Scientist: The target is a DUF995 domain-containing protein from Amylibacter: MFRLVLLLIFLANPTLAQGWHLLDGKQIKSALTSRTISYGTEQQDFKATGKTLYQTQTDGHWGRWRVRGNKYCSQWPPNKAWTCYKIHASSDGRKLRFEDKSGKMLEGRYVDLN

The starting minibinder is: SSSSSFPFGGGAASLFKYDDRKLRRLLRRRGRRNPRIRRALEAVERARAAGDEDELADKKFDALEALADVMPAEEIYRRLQ

Folding the sequences together gives this model.
């Protein structure tokens, strides 16, 4: 009885592993446009105009962002190079992970909550 | 490789910092023969005089883009540090 109850509790409490799914270009545009993402002490606003504001505790810096293929890309003057990232979204819709070319991930959370 | 201080869309990267006096000097020098750069300098100076920090940051962004169209980014980094 105790073993069946523990087994049922374990089986009845499904693993709510935080699922992550890779976003395509259309999904990336929807996930970022007019949204604010926090990385902890820093945050980033994504404007519908294709500008983005990266804000630290002490200052803010403007750049450009765009979607190319199934990646988010950003450019930060005076550097003219675009750096592109895959984006994964959490199943609960609250978090994003930005994946660089080496597979390194950075996690952010929505702070505007719609 | 000391310049990994690069704004990272989606990350906590260090931001490029520059000397405002050096920026003004560079814009003034390049603006003598480049109307876009001259207008960018004027917009920065108007925003500074108005005390509008958001507009100032926006016009500095425009000025850095204008410079990047006519000189390599590495030269801009060198002159503005």
């Amino acid at each position: 009885m105790f073993r069946l109850v523990l087994l049922l509790i374990f089986l009845a409490n499904p693993t709510l592993a935080q699922g992550w799914h890779l976003l395509d270009g259309k999904q990336i545009k929807s996930a970022l446009t007019s949204r604010t993402i926090s990385y902890g002490t820093e945050q980033q606003d994504f404007k519908a105009t294709g500008k983005t504001l990266y804000q630290t505790q002490t200052d803010g810096h403007w750049g450009r962002w765009r979607v190319r293929g199934n990646k988010y890309c950003s450019q930060w003057p005076p550097n003219k190079a675009w750096t592109c990232y895959k984006i994964h979204a959490s199943s609960d819709g609250r978090k994003l992970r930005f994946e660089d070319k080496s597979g390194k991930m950075l996690e952010g959370r929505y702070v505007d909550l719609n | 490789s000391s310049s990994s201080s690069f704004p990272f869309g989606g990350g906590a990267a260090s931001l490029f910092k520059y000397d405002d006096r050096k920026l003004r000097r560079l814009l003034r020098r390049r603006g003598r023969r480049n109307p876009r750069i001259r207008r960018a300098l004027e917009a920065v100076e108007r925003a500074r005089a108005a005390g509008d920090e958001d507009e100032l940051a926006d016009k500095k962004f425009d000025a850095l883009e204008a410079l990047a169209d006519v000189m390599p980014a590495e030269e801009i980094y060198r002159r503005l540090q």

Colleague: Every structure and binding outcome here is a computed prediction, not a measurement.

Scientist: Suppose someone swaps F8P into the binder. Is that an upgrade for binding?

Colleague: No, the prediction is more of a wash. In the binder's loop, Phe8 rests against target Tyr85 and Leu106. Proline keeps Leu106 and trades Tyr85 for Tyr39, apparently an even exchange of nonpolar contacts. The starting design remains the parent sequence.

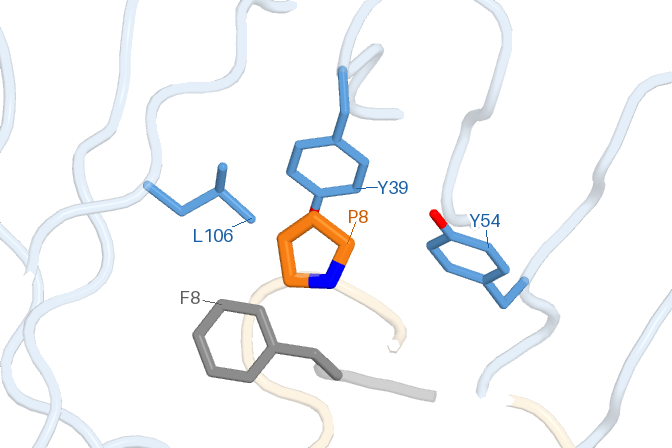
F8P near target Tyr39, Tyr54 and Leu106 (blue), with the old side chain gray, the new one orange and the old binder laid onto the new pose. Dashes in these pictures mark polar contacts in a single prediction; a bond that most other predictions lack is treated as absent in the text.

Scientist: Tighter or looser binding after F8Y+G9Q+L64K?

Colleague: Much looser, as modelled. The mutant has no reliable placement, so I only have the old contacts. Besides altering Phe8, it enlarges binder Gly9, which grazes target Trp76 and Tyr85, and puts a charge where binder Leu64 meets target Pro77. Crowding or lost hydrophobic packing could matter, but no single edit can be blamed.

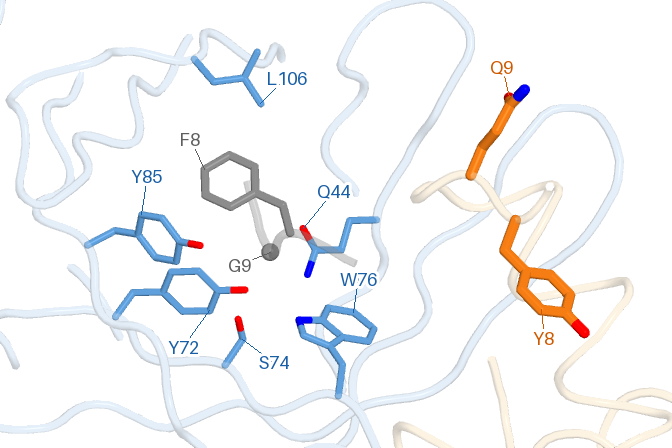
F8Y+G9Q overlaid on the parent pose, near target Gln44, Tyr72, Ser74, Trp76, Tyr85 and Leu106.

Scientist: Could L15S+K22R+Y77R boost binding?

Colleague: No, it is predicted to reduce binding, and the pose is uncertain. Binder Leu15 in the loop lies against target Tyr54 and His61, while binder Tyr77 in helix 4 meets target Pro78. Serine and arginine may suit those ring surfaces poorly. Binder Lys22 has no consistent contact, though its edit cannot be judged separately.

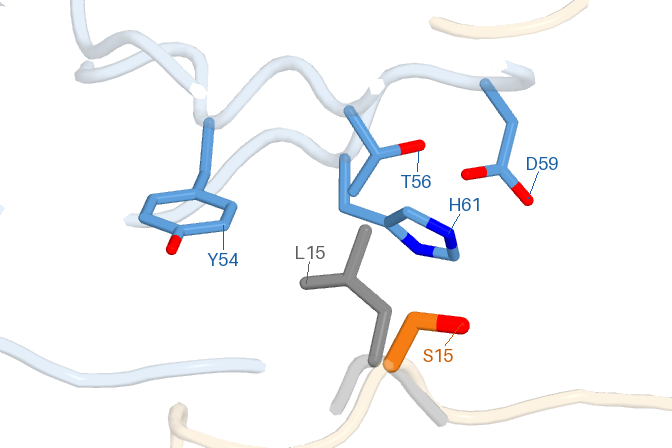
L15S overlaid on the parent pose, near target Tyr54, Thr56, Asp59 and His61.

Scientist: Rate F61Y as positive, negative or null for affinity.

Colleague: Null, by the prediction. Phe61, in binder helix 3, covers target Lys51, Trp62, Gly63, Arg64 and Pro77. Tyrosine adds a hydrogen bond to Arg64 but gives up Lys51. Nearby, binder Asp58 gains target Trp62 and binder Glu65 loses target Pro77, so the changes may cancel.

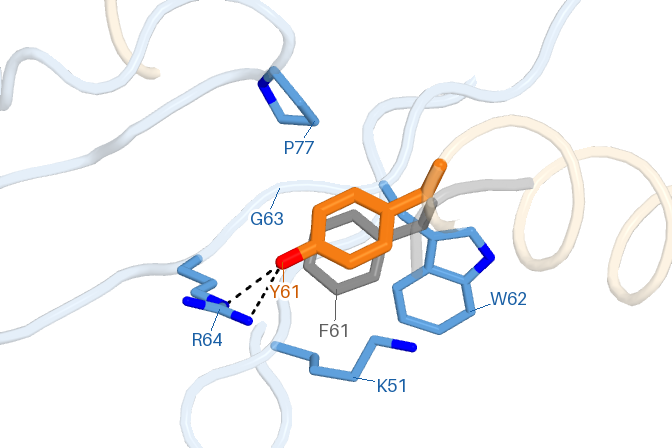
F61Y with target Lys51, Trp62, Gly63, Arg64 and Pro77.

Scientist: Would swapping in F16T be an upgrade?

Colleague: No, a predicted downgrade. Phe16 in the binder loop sits against target Pro78, and with threonine no dependable pose emerges. I infer that this short, partly polar side chain offers too little hydrophobic surface to the proline ring.

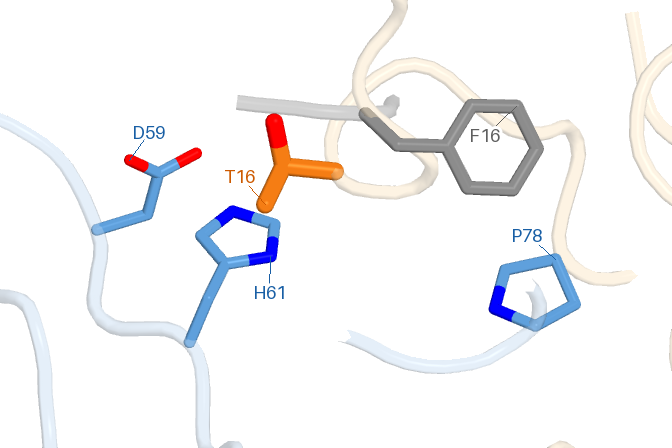
F16T overlaid on the parent pose, near target Asp59, His61 and Pro78.

Scientist: Tighter or looser after D69E?

Colleague: Neither, really, in the model. Asp69 in binder helix 3 forms a salt bridge with target Lys80, whereas the longer glutamate only brushes it. That particular bridge seems to contribute little, at least while the negative charge stays.

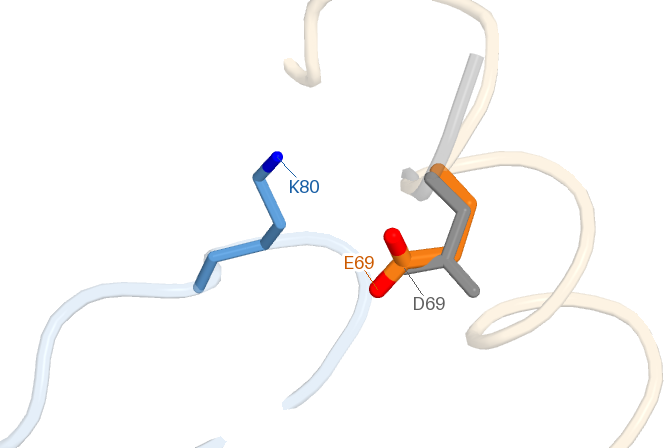
D69E with target Lys80.

Scientist: Could A57S strengthen the binder's hold?

Colleague: No, binding is expected to stay level. Ala57 in binder helix 3 hardly reaches target Trp62. Serine hydrogen-bonds to it, and binder Asp62 gains a salt bridge with target Lys51. Polar groups give up water to pair, which may offset these gains.

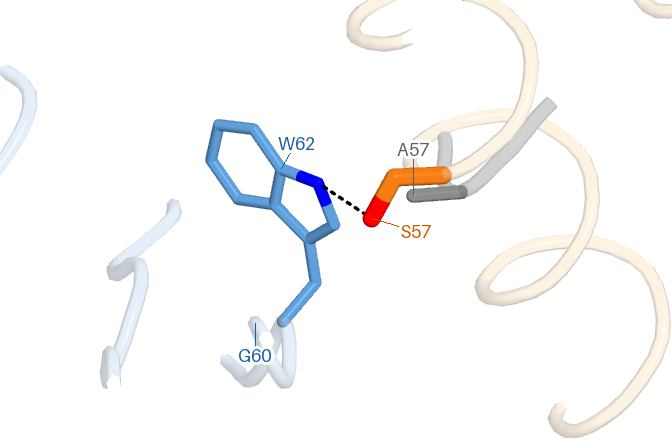
A57S with target Gly60 and Trp62.

Scientist: Is F8P+L15I+E65W positive, negative or null for affinity?

Colleague: Positive, the prediction says, and this mutant becomes the parent sequence. Glu65 in binder helix 3 has a salt bridge to target Arg64 and touches Pro77. Tryptophan instead spreads over Arg64 and the target stretch from Gln75 to Lys80. Binder Ile15 keeps target Tyr54 and His61 and adds Trp76, while binder Pro8 only skims target Leu106. The pose shifts, and binder Ala68 loses target Lys80. The added nonpolar reach at binder position 65 plausibly helps, but the edits arrive together and the credit cannot be divided.

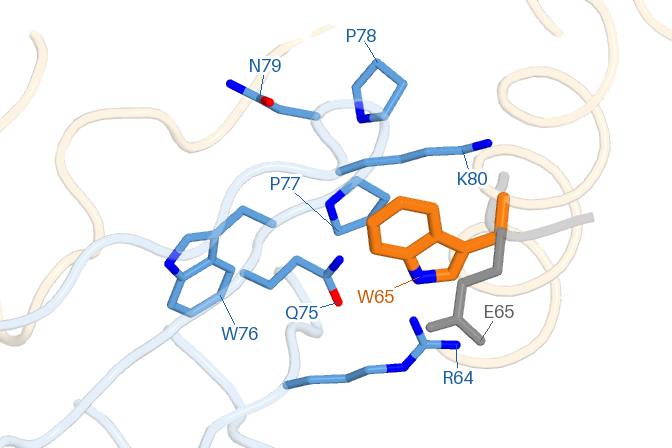
E65W with target Arg64 and Gln75 through Lys80.

Scientist: Suppose D58F goes in. Is that an upgrade?

Colleague: No, it is computed to be a wash. In binder helix 3, the salt bridge from Asp58 to target Lys51 gives way to ring packing against Lys51 and Trp62. Binder Gly10 gains a backbone hydrogen bond with target Tyr85, but binder Phe61 loses Lys51. One kind of contact seems to substitute for another.

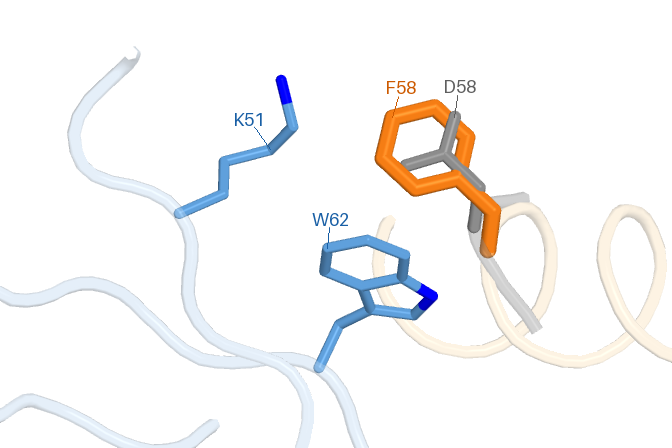
D58F with target Lys51 and Trp62.

Scientist: Tighter or looser with A73F?

Colleague: Far looser, by the prediction. Ala73 in binder helix 4 nestles against target Pro78, and the mutant cannot be placed with confidence. Probably the space that holds a methyl group has no room for an added ring.

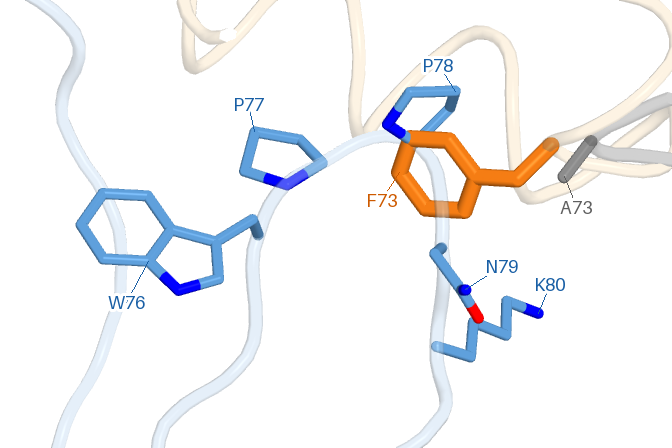
A73F overlaid on the parent pose, near target Trp76 through Lys80.

Scientist: Could A12Y+L64Q+D69W boost binding?

Colleague: No, predicted binding falls sharply, with no trustworthy pose. In the parent sequence, Ala12 meets target Trp76, Leu64 meets target Pro77, and Asp69 just grazes target Lys80. The new rings may crowd the interface. This is also another poor mutant with a polar replacement for binder Leu64, although neither isolates that edit.

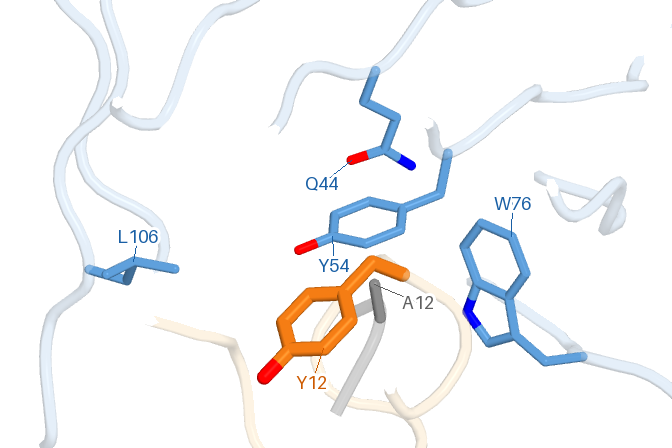
A12Y with target Gln44, Tyr54, Trp76 and Leu106.

Scientist: How do you rate A12S for affinity?

Colleague: Most likely null, going by the model. Serine in the binder loop loses alanine's contact with target Trp76. Its neighbours may compensate: binder Pro7 finds target Tyr54, binder Pro8 finds target Phe98, and binder Gly9 makes a backbone hydrogen bond with target Ser74.

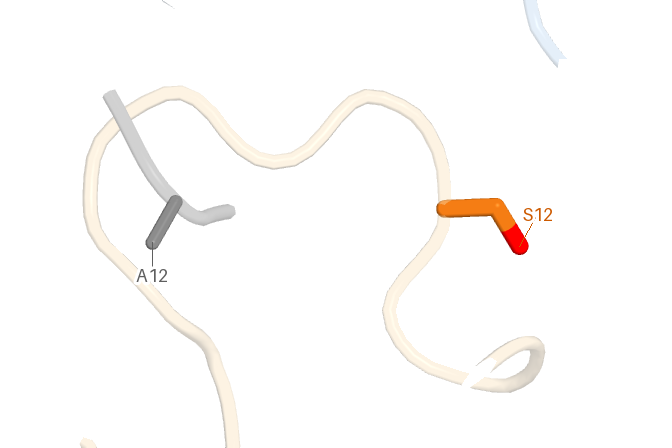
A12S, with the old binder laid onto the new pose and no target residue close enough to draw.

Scientist: Would W65V be an upgrade?

Colleague: No, a downgrade in predicted binding. Of the broad target patch under binder Trp65, valine retains only Pro77. The pose shifts, and new contacts from binder Pro8 to target Tyr39, Trp76 and Phe98 do not make up the difference. Valine probably reaches too short a distance, and its branching next to the backbone is less suited to a helix.

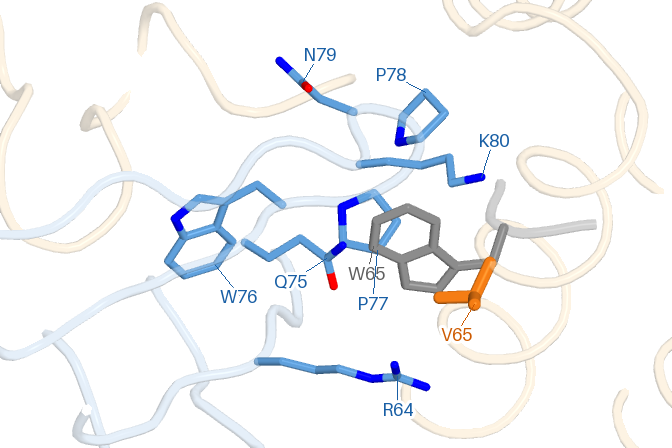
W65V with target Arg64 and Gln75 through Lys80.

Scientist: Tighter or looser after S14T?

Colleague: Neither, as computed. Serine and threonine at this binder loop position both make only glancing contact with target Trp76, so the extra methyl group seems to find nothing useful to cover.

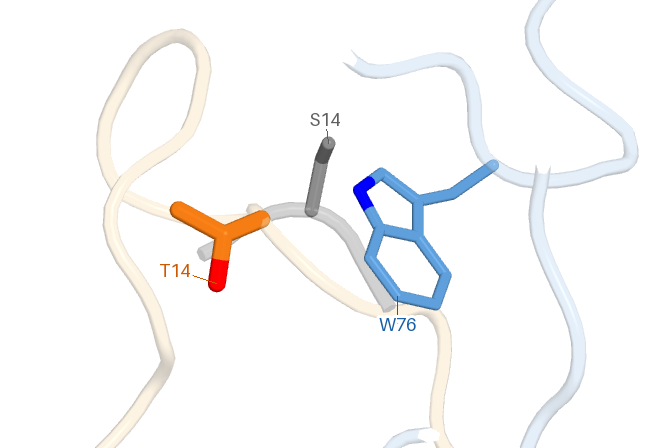
S14T with target Trp76.

Scientist: Could A12M improve the hold on the target?

Colleague: No, modelled binding stays level. Methionine loses alanine's contact with target Trp76 and finds no lasting partner, while binder Pro7 picks up target Leu106. Like the serine mutant, this suggests that the contact from binder position 12 is dispensable.

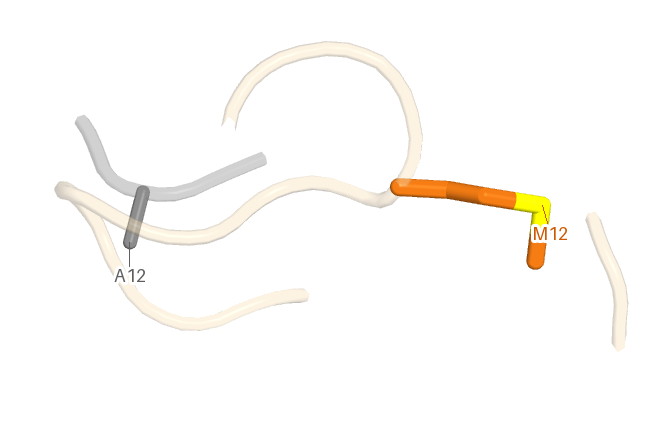
A12M, with the old binder laid onto the new pose and no target residue close enough to draw.

Scientist: Rate F61M: positive, negative or null?

Colleague: Positive for predicted affinity, so Met61 joins the parent sequence. It covers the same target residues as phenylalanine: Lys51, Trp62, Gly63, Arg64 and Pro77. In the binder loop, Pro8 gains target Tyr39, Phe16 gains a backbone hydrogen bond to target His61, and Lys17 reaches target Asp59. Packing is lost between binder Trp65 and target Asn79, and between binder Ala68 and target Pro78. Methionine's own contacts don't explain the gain, but its flexibility may let the binder settle better than either aromatic ring does.

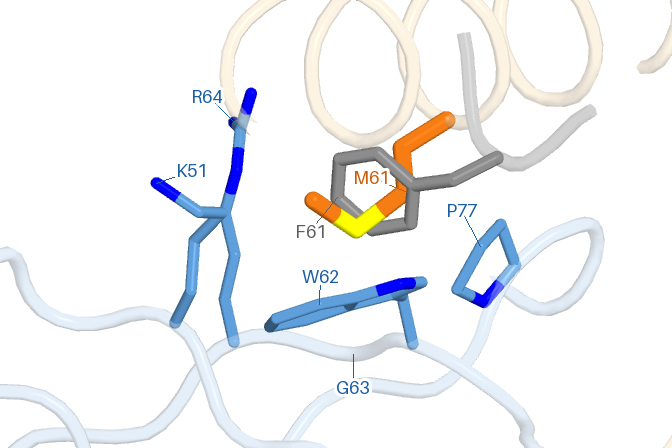
F61M with target Lys51, Trp62, Gly63, Arg64 and Pro77.

Scientist: Suppose someone swaps in S4I+F16L+D62S. An upgrade?

Colleague: No, a wash in the prediction. Binder Ile4 reaches target Leu106, which serine does not, but the pose shifts and binder Pro8 loses target Tyr39 and Leu106. D62S removes a salt bridge with target Arg64. Binder Leu16 preserves both the backbone bond to target His61 and the packing against Pro78, suggesting that a sizeable hydrophobe can serve there without being aromatic.

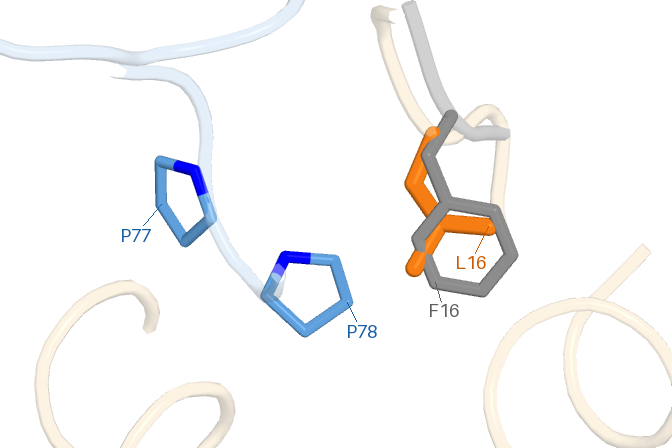
F16L with target Pro77 and Pro78.

Scientist: Tighter or looser after W65L?

Colleague: Tighter, as predicted, and Leu65 enters the parent sequence. Binder Trp65 lies across target Arg64, Gln75, Pro77, Pro78 and Lys80 and hydrogen-bonds to the Asn79 backbone. Leucine keeps only Gln75, Pro77 and Lys80, and binder Asp58 loses its packing against target Lys51, so the contacts alone don't account for the gain. Leucine may offer the reach that valine lacks while fitting the helix and the site more easily than tryptophan.

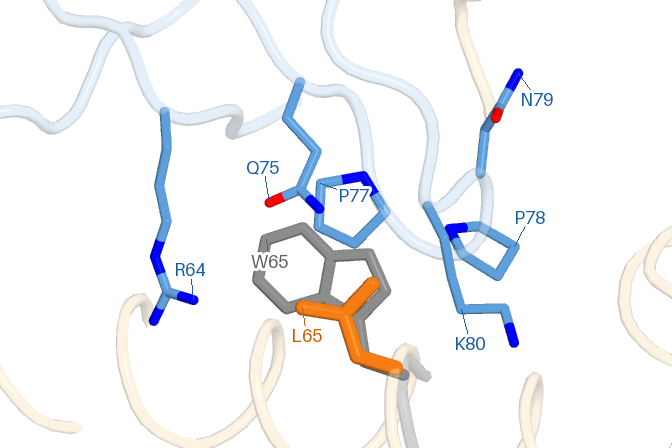
W65L with target Arg64, Gln75, Pro77, Pro78, Asn79 and Lys80.

Scientist: Which design is best overall?

Colleague: That mutant, which carries F8P+L15I+F61M+E65L relative to the start. It is predicted to bind far better than the starting design, with a confidently modelled interface: SSSSSFPPGGGAASIFKYDDRKLRRLLRRRGRRNPRIRRALEAVERARAAGDEDELADKKMDALLALADVMPAEEIYRRLQ

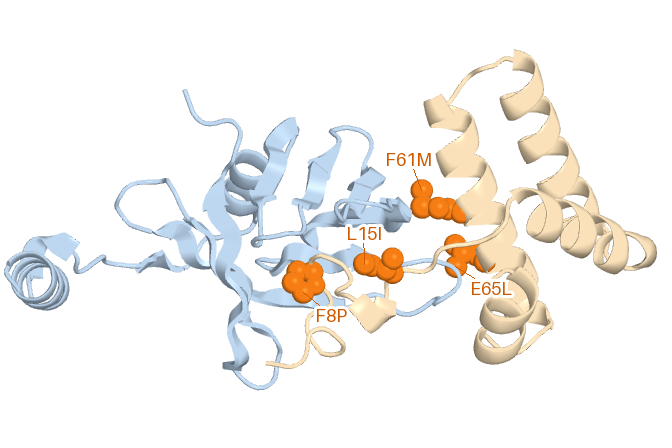
The final complex, with the target pale blue, the binder pale orange and side chains that differ from the start as orange spheres.

Scientist: What does this target want from a binder?

Colleague: The predictions favor hydrophobic side chains fitted around target Pro77 and Pro78. Binder helix 3 supplies Met61, Leu64 and Leu65, with Met61 also covering the target strand from Trp62 to Arg64. Methionine does better than the aromatics tried at 61, and leucine better than tryptophan or valine at 65. Binder Phe16, Ile76 and Tyr77 gather around target Pro78.

In the binder loop, Pro8 meets target Tyr85, Phe98 and Leu106, and Ile15 meets target Tyr54, though neither edit is shown to help alone. Binder Asp54 pairs with target Lys51, binder Asp58 and Asp62 with target Arg64, binder Asp69 with target Lys80, and binder Lys17 with target Asp59. Several mutants lose a salt bridge or gain a hydrogen bond with little predicted effect, so such pairs look individually negotiable.

The predictions argue against a bulky ring at binder position 73, short side chains like threonine at 16 or valine at 65 and, less certainly, polar replacements at 15, 64 and 77. They favor enough nonpolar reach to meet the target's prolines without excess bulk.